An arginine flanked by acidic and nonpolar loop residues marks the site considered here on a HIT domain-containing protein from Streptomycetaceae. The binder is a 72-residue minibinder with three helices. All structures and outcomes described here are computed predictions, assessed at the binding interface, and none is measured.

Target sequence: MIPDHPQSHSAHSPATSAWPADFTAHRIGAGCPMCRNDFDADDIGWGLLVRRGEVSNAYLWRSGQVRGYAVVIYTGRHVAEPTELDEGEAAAFWRDVLALGRAVEALYEPLKMNYLLLGNQIPHAHWHCVPRREAGTDPAPGGPLPFDALDLGRQDEEQLQADARALRRLLPPSGRPGVRR

Starting binder sequence: MTGIKDPRALRLYIQWLLFKLKMAAWKARMGYLSPEMMEKKREWFLEEYASVTKGMTEEEIREFFRLIEGLR

The predicted pose of the binder on its target:
Amino acid sequence: MIPDHPQSHSAHSPATSAWPADFTAHRIGAGCPMCRNDFDADDIGWGLLVRRGEVSNAYLWRSGQVRGYAVVIYTGRHVAEPTELDEGEAAAFWRDVLALGRAVEALYEPLKMNYLLLGNQIPHAHWHCVPRREAGTDPAPGGPLPFDALDLGRQDEEQLQADARALRRLLPPSGRPGVRR
Amino acid sequence: MTGIKDPRALRLYIQWLLFKLKMAAWKARMGYLSPEMMEKKREWFLEEYASVTKGMTEEEIREFFRLIEGLR
């Protein structure tokens, strides 16, 4: 049971032995993959941009395991933990997450949403916003997400593009002045 | 093929897969990823590699991966 559940992470490890080789550098923003994220492009390879929020960008992930899996990545500055944010930044970040979540709910009508802020591979604040469903449309219905399997496969590209367009129509305008999306 | 039409998006997608494969290899070495799952990830990458490189010359493949390495 426990080893395949998110809360079954190794509870404690030396800083570099069980963690990715560049983790400590990435944690303070040096070489951080998510700080180099191209926020001006509609397509960043692993996902499609659906909204530029107040302090974060929302993307629809190409993963074939969960249709509608979205990721909200903080863009204000590099922060590894949400506790590094002041109250205004934290509220803006959460507003961005909730706007995305409402759009995902409207489009996919999930049985439940899962909202996860982790960062054990990339220590840059980002939320996973994951629609959960019944058997046949969820990789582990009623149970914990099978995180190790989530990046296997891709959705049909035309369906993904159509989903991204639908989400963009359901989302409020950009949270940044003068930006449409 | 992959269905991803934009060449830049395709390069970024493969760069992401390589990053995830590196992370999976690290987890497998540390005992946090089963050998079966590591093999599935390797197989998926090889399927995508074959799809992306279909019809490319050897020179085109070298340039493709040079660009991926240089995007970091």
């Amino acid at each position: 049971m426990i080893p395949d559940h998110p809360q079954s992470h190794s509870a404690h490890s030396p800083a570099t032995s069980a963690w990715p080789a560049d983790f400590t550098a990435h944690r303070i923003g040096a070489g951080c993959p998510m700080c180099r994220n191209d926020f001006d492009a509609d397509d960043i390879g692993w996902g499609l941009l659906v909204r530029r929020g107040e302090v974060s960008n929302a993307y629809l992930w190409r993963s074939g395991q969960v249709r509608g899996y979205a990721v909200v990545i903080y863009t204000g500055r590099h922060v590894a933990e949400p506790t590094e944010l002041d109250e205004g930044e934290a509220a803006a970040f959460w507003r961005d997450v909730l706007a995305l979540g409402r759009a995902v709910e409207a489009l996919y009508e999930p049985l439940k949403m899962n909202y996860l802020l982790l960062g054990n591979q990339i220590p840059h604040a980002h939320w996973h916003c994951v629609p959960r469903r019944e058997a046949g449309t969820d990789p582990a219905p009623g149970g914990p997400l099978p995180f190790d399997a989530l990046d296997l496969g891709r959705q049909d590209e035309e369906q993904l593009q159509a989903d991204a367009r639908a989400l963009r129509r359901l989302l409020p305008p950009s949270g940044r002045p003068g930006v449409r999306r | 093929m992959t269905g991803i039409k934009d060449p830049r998006a395709l390069r970024l997608y493969i760069q992401w897969l390589l990053f995830k494969l590196k992370m999976a290899a690290w987890k497998a070495r540390m005992g946090y990823l089963s050998p079966e799952m590591m093999e599935k990830k390797r197989e998926w990458f090889l399927e995508e590699y074959a799809s992306v490189t279909k019809g490319m010359t050897e020179e085109e493949i070298r340039e493709f991966f040079r660009l991926i390495e240089g995007l970091r």

In the starting model, binder helix 1 runs past target Asp43 to Trp46, Gln121 and Ile122, and Ala18 to Pro20. Helix 2 follows the target from Asp148 to the arginine, Arg154. Each candidate is made from, and compared with, the best design so far, called the parent.

The Y32W variant is predicted to keep the interaction strength of the parent. Binder Tyr32, in the loop between helices 1 and 2, rests against target Ala18, whereas tryptophan only grazes Ala18 and Asp148. The larger ring finds no firm seat, and changes elsewhere, including a salt bridge from binder Lys20 to target Asp151, bring no net benefit. The starting design remains the parent.

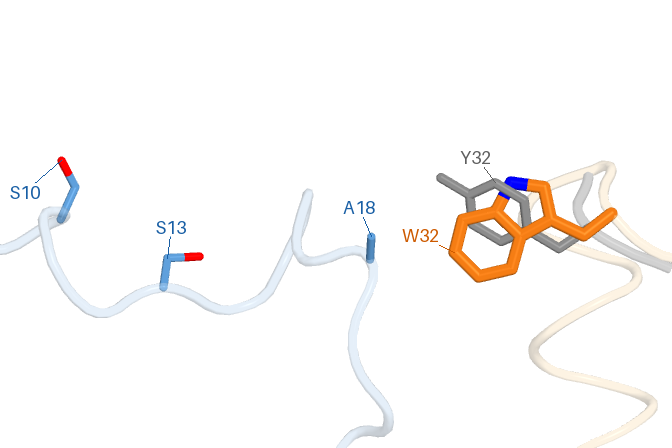
Y32W near target Ser10, Ser13 and Ala18, with the old side chain in gray, the new one in orange and target residues in blue. Dashes in these pictures mark polar contacts in a single prediction; only those that persist from model to model count as bonds in the text.

With I68L, the modelled grip on the target is tighter than before. Position 68 lies in binder helix 3, and neither isoleucine nor leucine makes lasting contact with the target, so the contacts do not explain the gain. Leucine generally suits a helix better than β-branched isoleucine and may steady the binder's fold. I68L is carried forward.

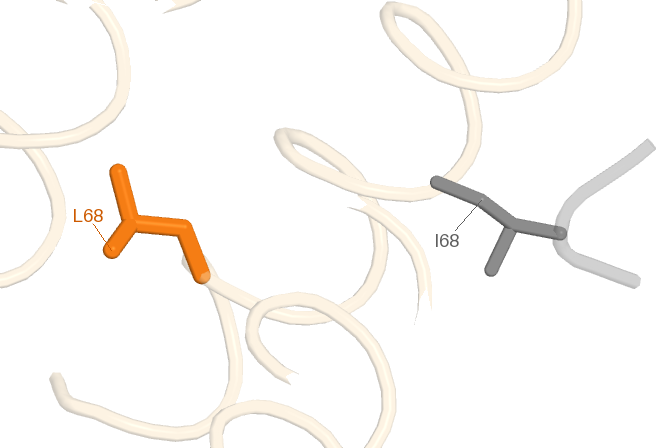
I68L, with the old binder laid onto the new pose and no target residue close enough to be drawn.

L10R makes for a worse predicted binder. Neither side chain at this helix 1 position engages the target. Elsewhere, binder Met30 loses target Ala18 while binder Lys40 gains target Leu152. The cost is probably indirect, perhaps because a charged side chain disturbs packing that leucine supports within the binder. The substitution is dropped.

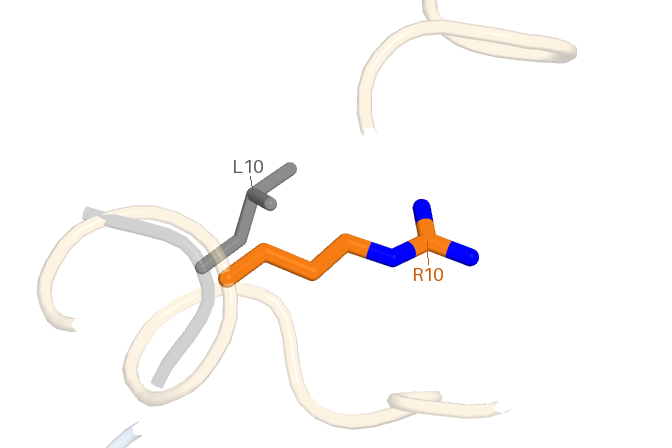
L10R, with no target residue near enough to be shown.

On this prediction, G31V would make binding much weaker. Binder Gly31, in the loop after helix 1, only brushes target Gln7, yet the valine variant cannot be placed reliably on the target. Glycine can adopt backbone angles that are strained for valine, so the loop may need it in order to turn. Gly31 stays.

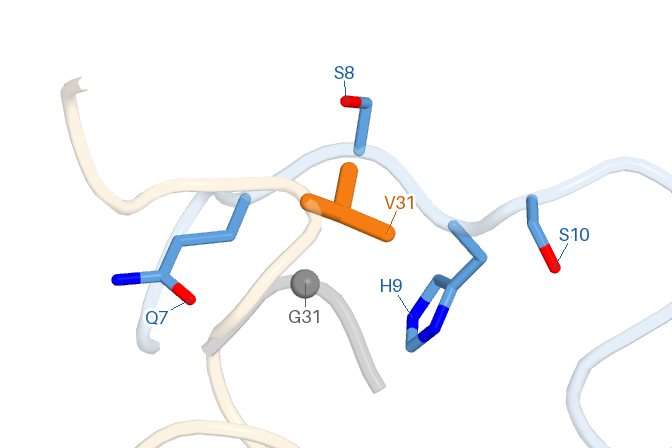
G31V laid onto the earlier design's pose, beside target Gln7, Ser8, His9 and Ser10.

Candidate M37Y is computed to preserve affinity. Binder Met37, in helix 2, lies against target Asp148 and Ala149, and tyrosine covers the same residues, while binder Lys40 picks up target Leu152. This patch seems to have room for an aromatic ring without rewarding it. The parent is unchanged.

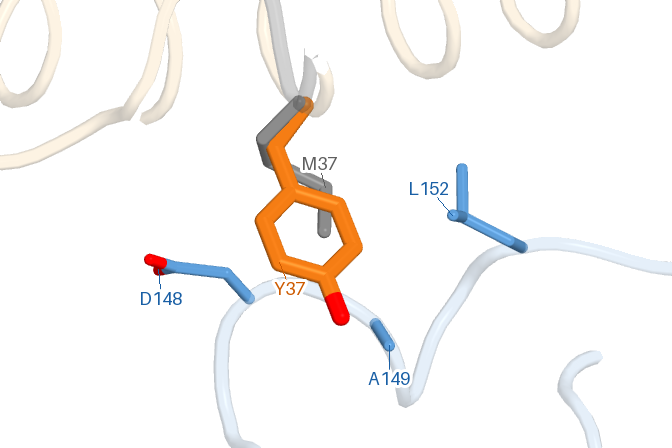
M37Y with target Asp148, Ala149 and Leu152.

M37S is predicted to be unfavorable for binding. Serine maintains neither of methionine's contacts with target Asp148 and Ala149. Taken with the tyrosine result, this suggests that position 37 needs enough bulk to reach the target surface, which a short polar side chain lacks. Met37 is retained.

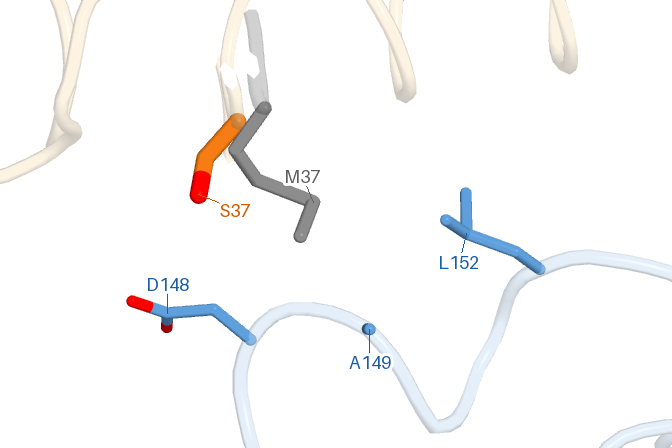
M37S with target Asp148, Ala149 and Leu152.

The modelled interaction of Q15P/M30Q/Y32W/M38L gains strength over the parent. In binder helix 1, Pro15 gives up glutamine's faint contact with target Arg36, and Gln30 lies against target Ala18 as methionine did. Loop residue Trp32 skims only target Asp148, where tyrosine also skimmed Gln7 and Ala18. Position 38 in helix 2 stays out of the interface.

The new contacts arise at unchanged residues. Binder Arg8 hydrogen-bonds to the backbone of target Asp40, and binder Tyr13 and Trp16 meet target Trp46 and Ile122, respectively. In exchange, binder Leu12, Trp16 and Lys20 lose their respective contacts with target Asp38, Trp61 and Gln121. Proline can bend a helix and might reseat helix 1, but no single substitution can be credited, and Y32W alone was neutral in the starting design. This candidate becomes the parent, with all four substitutions.

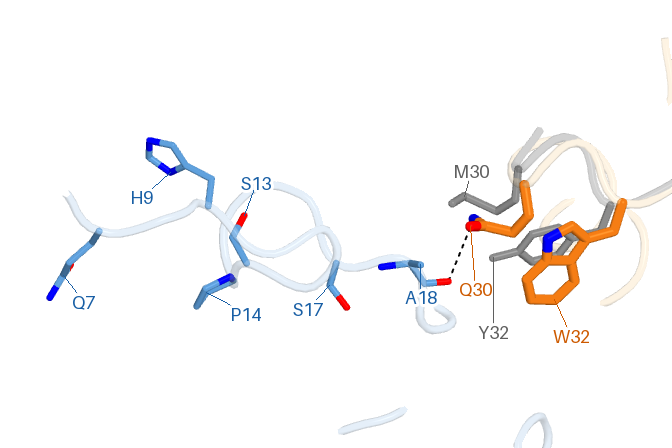
M30Q and Y32W near target Gln7, His9, Ser17 and Ala18.

For R8M/A9V/K27R/E48I, the predicted grip is far looser than before. In helix 1, Met8 cannot form arginine's hydrogen bond to the backbone of target Asp40, while Val9 still meets target Asp43 and Arg27 preserves the salt bridge to target Asp148. In helix 2, Ile48 touches target Arg154 but no longer pairs with its charge. The lost polar interactions at positions 8 and 48 are plausible causes, though neither is isolated. The candidate is set aside.

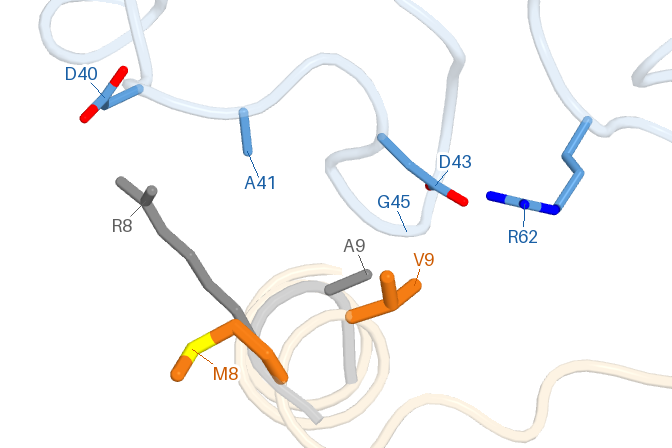
A9V and R8M near target Asp40, Asp43 and Arg62.

T2A is expected to make a much worse binder. Thr2, in the binder's N-terminal loop, has only a glancing contact with target Arg154. Alanine loses it, and binder Met1 settles against that arginine instead. So small a change in contacts does not account for so large a loss, although threonine may help to organize the terminus. Thr2 is kept.

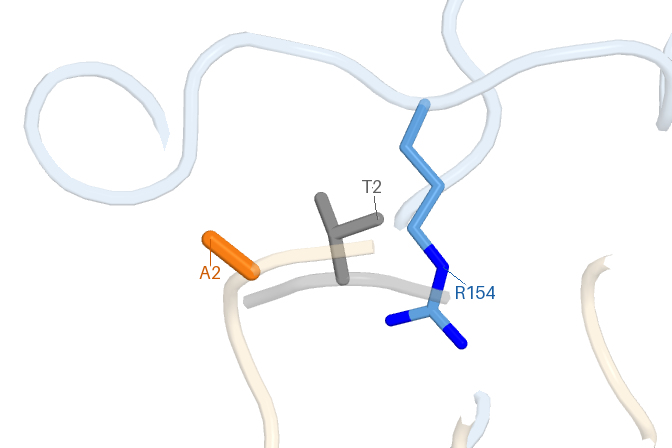
T2A beside target Arg154.

By this prediction, A9Y/W26R/M37Q/E48S would weaken binding greatly. No dependable bound arrangement emerges, so only the parent's contacts can be read. There, binder Trp26 in helix 1 hydrogen-bonds to the backbone of target Ala18 and nestles against Trp19, Pro20 and Gln121, a surface that arginine may fit poorly. Binder Ala9 sits against target Asp43, where tyrosine could be crowded. Binder Met37 covers target Asp148 and Ala149, and Glu48 makes a salt bridge to target Arg154 that serine cannot. The loss cannot be apportioned, and the parent stands.

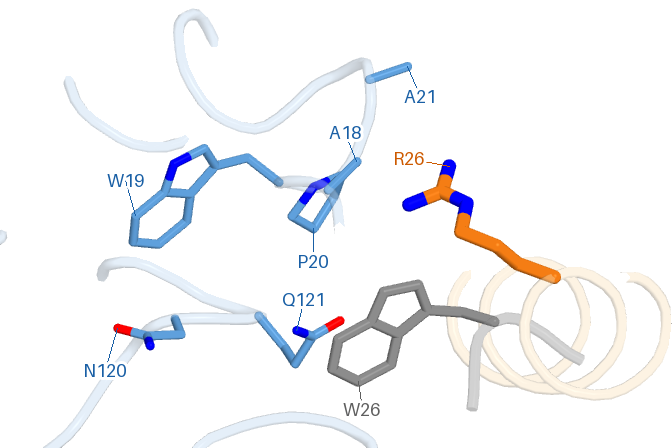
W26R among target Ala18, Trp19, Pro20 and Gln121.

Candidate I4A/Y13F/W16F/F19Y is computed to lower affinity sharply, and its position on the target is uncertain. In the parent, loop residue Ile4 touches target Gly45 and Arg62. Along binder helix 1, Tyr13 meets target Gly45 and Trp46, Trp16 meets target Trp46 and Ile122, and Phe19 meets target Pro33 and Ile122. The aromatic swaps look conservative, but the set shrinks two side chains, removes one hydroxyl and adds another. This largely nonpolar surface may demand a close match in shape. None of the substitutions is kept.

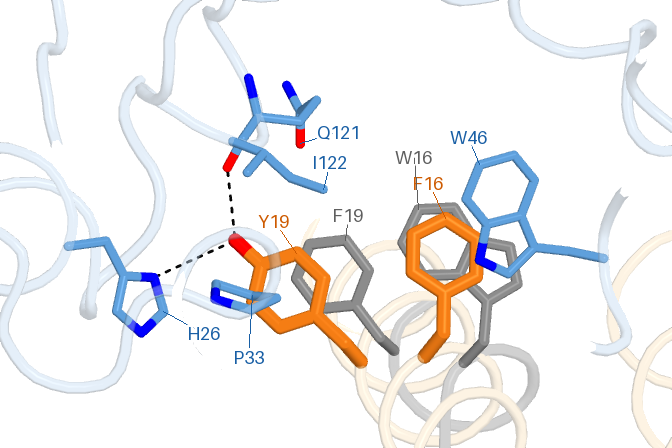
F19Y and W16F near target Pro33, Trp46, Gln121 and Ile122.

A9L/L12M/Q30N/E47D is strongly unfavorable for predicted binding. In helix 1, Leu9 adds target Ile44 to alanine's contact with Asp43, and Met12 adds target Arg36 to Phe39 and Ile44. Asn30 trades packing against target Ala18 for a hydrogen bond to its backbone. In helix 2, however, the shorter Asp47 scarcely reaches target Arg154, with which glutamate formed a salt bridge. Binder Ile4 and Met37 also lose target Gly45 and Ala149, respectively. Lost reach or crowding near position 9 may outweigh the added contacts. The parent is retained.

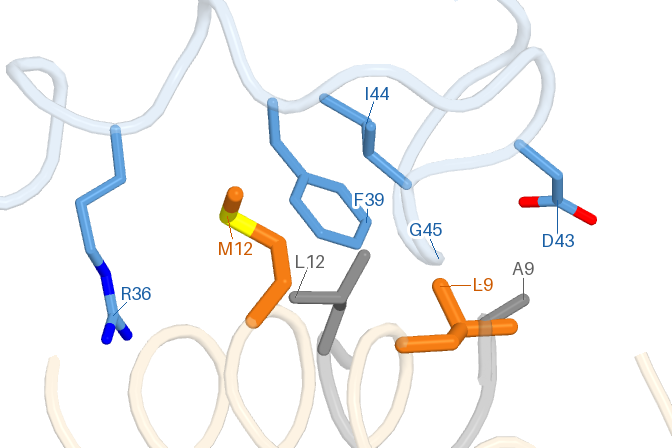
L12M and A9L near target Arg36, Phe39, Asp43 and Ile44.

The predicted interaction of A9H/Y13I/W16A/M23Q is far weaker than the parent's, and the model settles on no trustworthy pose. All four positions lie in helix 1. The substitutions remove the binder rings that flank target Trp46, put a larger residue beside target Asp43, and replace the methionine against target Pro20 and Gln121 with a polar amide. Loss of nonpolar packing is a reasonable inference, though the individual effects are unresolved. The candidate is discarded.

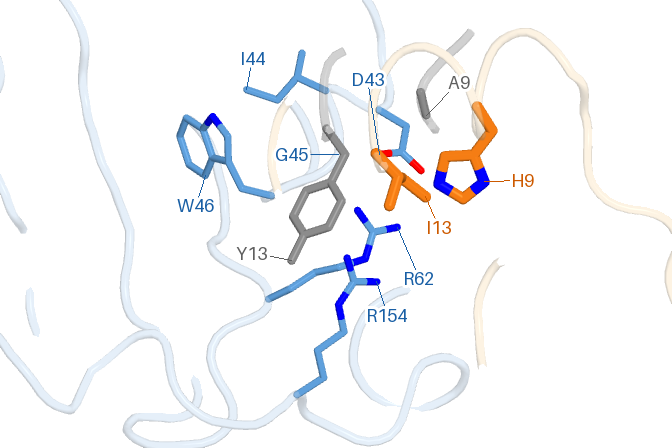
Y13I and A9H near target Asp43, Gly45, Trp46 and Arg154.

With Y13L/L33M/W44G/E48A, the computed hold on the target is much looser. Binder Leu13 keeps target Gly45 but loses Trp46, while Met33 touches target Asp148 as leucine did. In helix 2, Gly44 forfeits tryptophan's packing against target Asp151 and Leu152 and its hydrogen bond to the Asp151 backbone, and Ala48 gives up the salt bridge to target Arg154. Glycine may also loosen the helix. New contacts made by binder Lys20 and Trp26 apparently do not compensate, and the parent is unchanged.

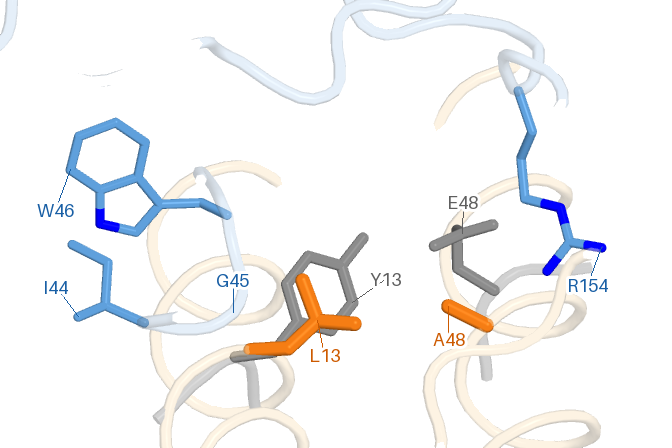
Y13L and E48A with target Ile44, Gly45, Trp46 and Arg154.

L33I yields a worse binder in the model. Both isomers at this loop position lie against target Asp148. Farther away, binder Arg8 loses its hydrogen bond to the backbone of target Asp40, and binder Lys20 gains a salt bridge to target Asp151. The local contacts offer no explanation, though branching nearer the backbone may alter the loop. Leu33 stays.

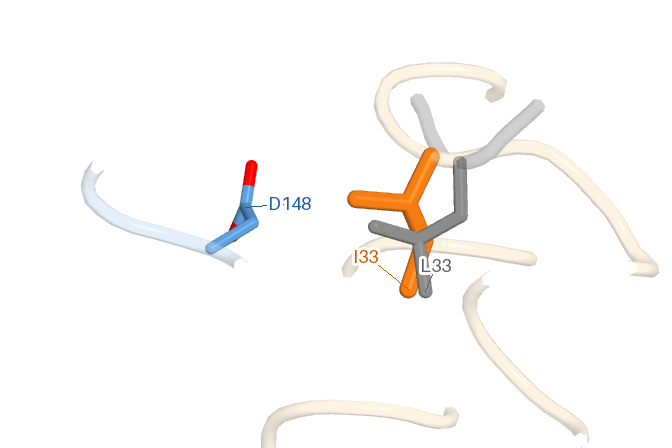
L33I beside target Asp148.

As predicted here, M37L would leave binding about the same. Leucine preserves methionine's contacts with target Asp148 and Ala149, consistent with a position that accepts several sizeable side chains. Binder Lys41 loses its packing against target Asp148, and the bond from binder Arg8 to target Asp40 again disappears, which suggests that this bond is dispensable by itself. The parent keeps Met37.

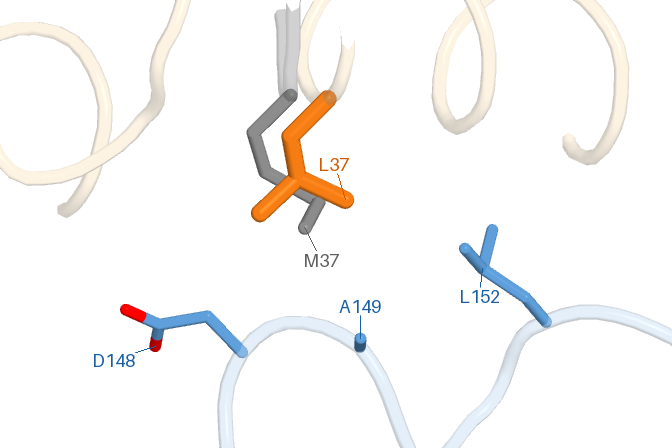
M37L with target Asp148, Ala149 and Leu152.

Candidate Q30F/M37V/E47R/E48Q is predicted to be strongly affinity-lowering. Binder Phe30 spreads from target Ala18 onto Ala15, Thr16 and Ser17, but Val37 retains only a slight touch on target Asp148. The salt bridges to target Arg154 vanish, as Arg47 disengages and Gln48 offers only a hydrogen bond. The pose also shifts, rearranging contacts along helix 1. Replacing negative charge with positive beside an arginine probably contributes, although the substitutions are not separated. None is carried forward.

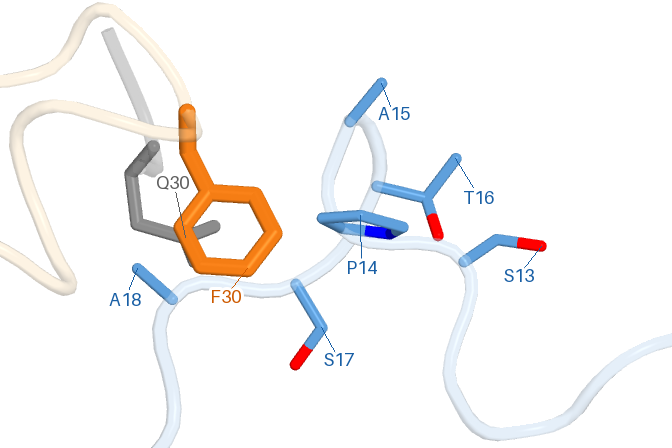
Q30F beside the target stretch from Ser13 to Ala18.

W44R is computed to be highly unfavorable for binding. Arginine still lies against target Leu152 but loses tryptophan's packing and backbone hydrogen bond at Asp151, and it brings a positive charge close to target Arg154. Binder Met37 also comes away from target Asp148 and Ala149. This single substitution shows that position 44 matters in the model, probably through both the fit of the ring and the absence of repulsion. Trp44 is retained.

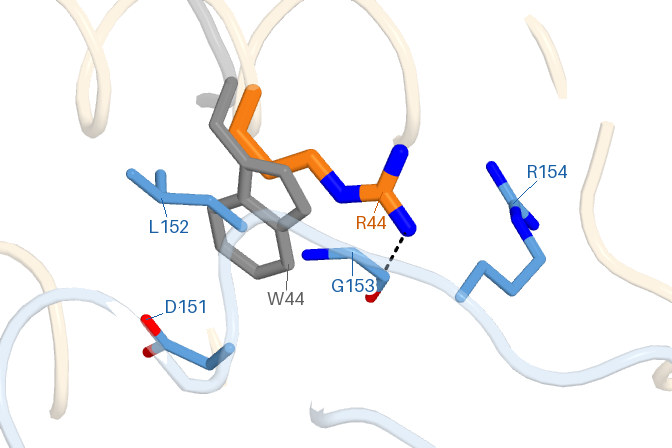
W44R with target Asp151, Leu152, Gly153 and Arg154.

The best design overall is Q15P/M30Q/Y32W/M38L/I68L, which is predicted to bind far better than the starting design.

Final binder sequence: MTGIKDPRALRLYIPWLLFKLKMAAWKARQGWLSPEMLEKKREWFLEEYASVTKGMTEEEIREFFRLLEGLR

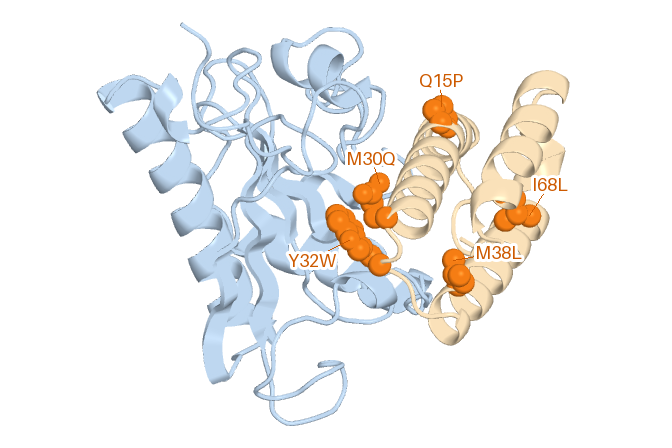
The whole final complex, with the target in pale blue, the binder in pale orange and the side chains that differ from the start as orange spheres.

For this target, the predictions favor a helix 1 face built from large nonpolar side chains. Binder Leu12 covers target Phe39 and Ile44, Tyr13 and Trp16 flank target Trp46, Phe19 meets target Pro33 and Ile122, and Met23 and Trp26 surround target Pro20. A small Ala9 sits beside target Asp43. The support for these positions comes from modelled contacts and combined substitutions, so their individual weights are unknown.

Along the target stretch from Asp148 to Arg154, the predictions favor complementary charge around nonpolar packing. Binder Lys27 and Lys41 pair with target Asp148 and Asp151, and glutamates at binder positions 47 and 48 reach target Arg154. Single substitutions support tryptophan at position 44, leucine at 33, and methionine, leucine or tyrosine at 37. The models disfavor positive charge near target Arg154, a short polar residue at binder position 37, and combinations that strip away aromatic rings or glutamates. They also favor keeping binder Thr2, Leu10, Gly31 and Leu68, which touch the target little or not at all and may help to hold the binding face in shape.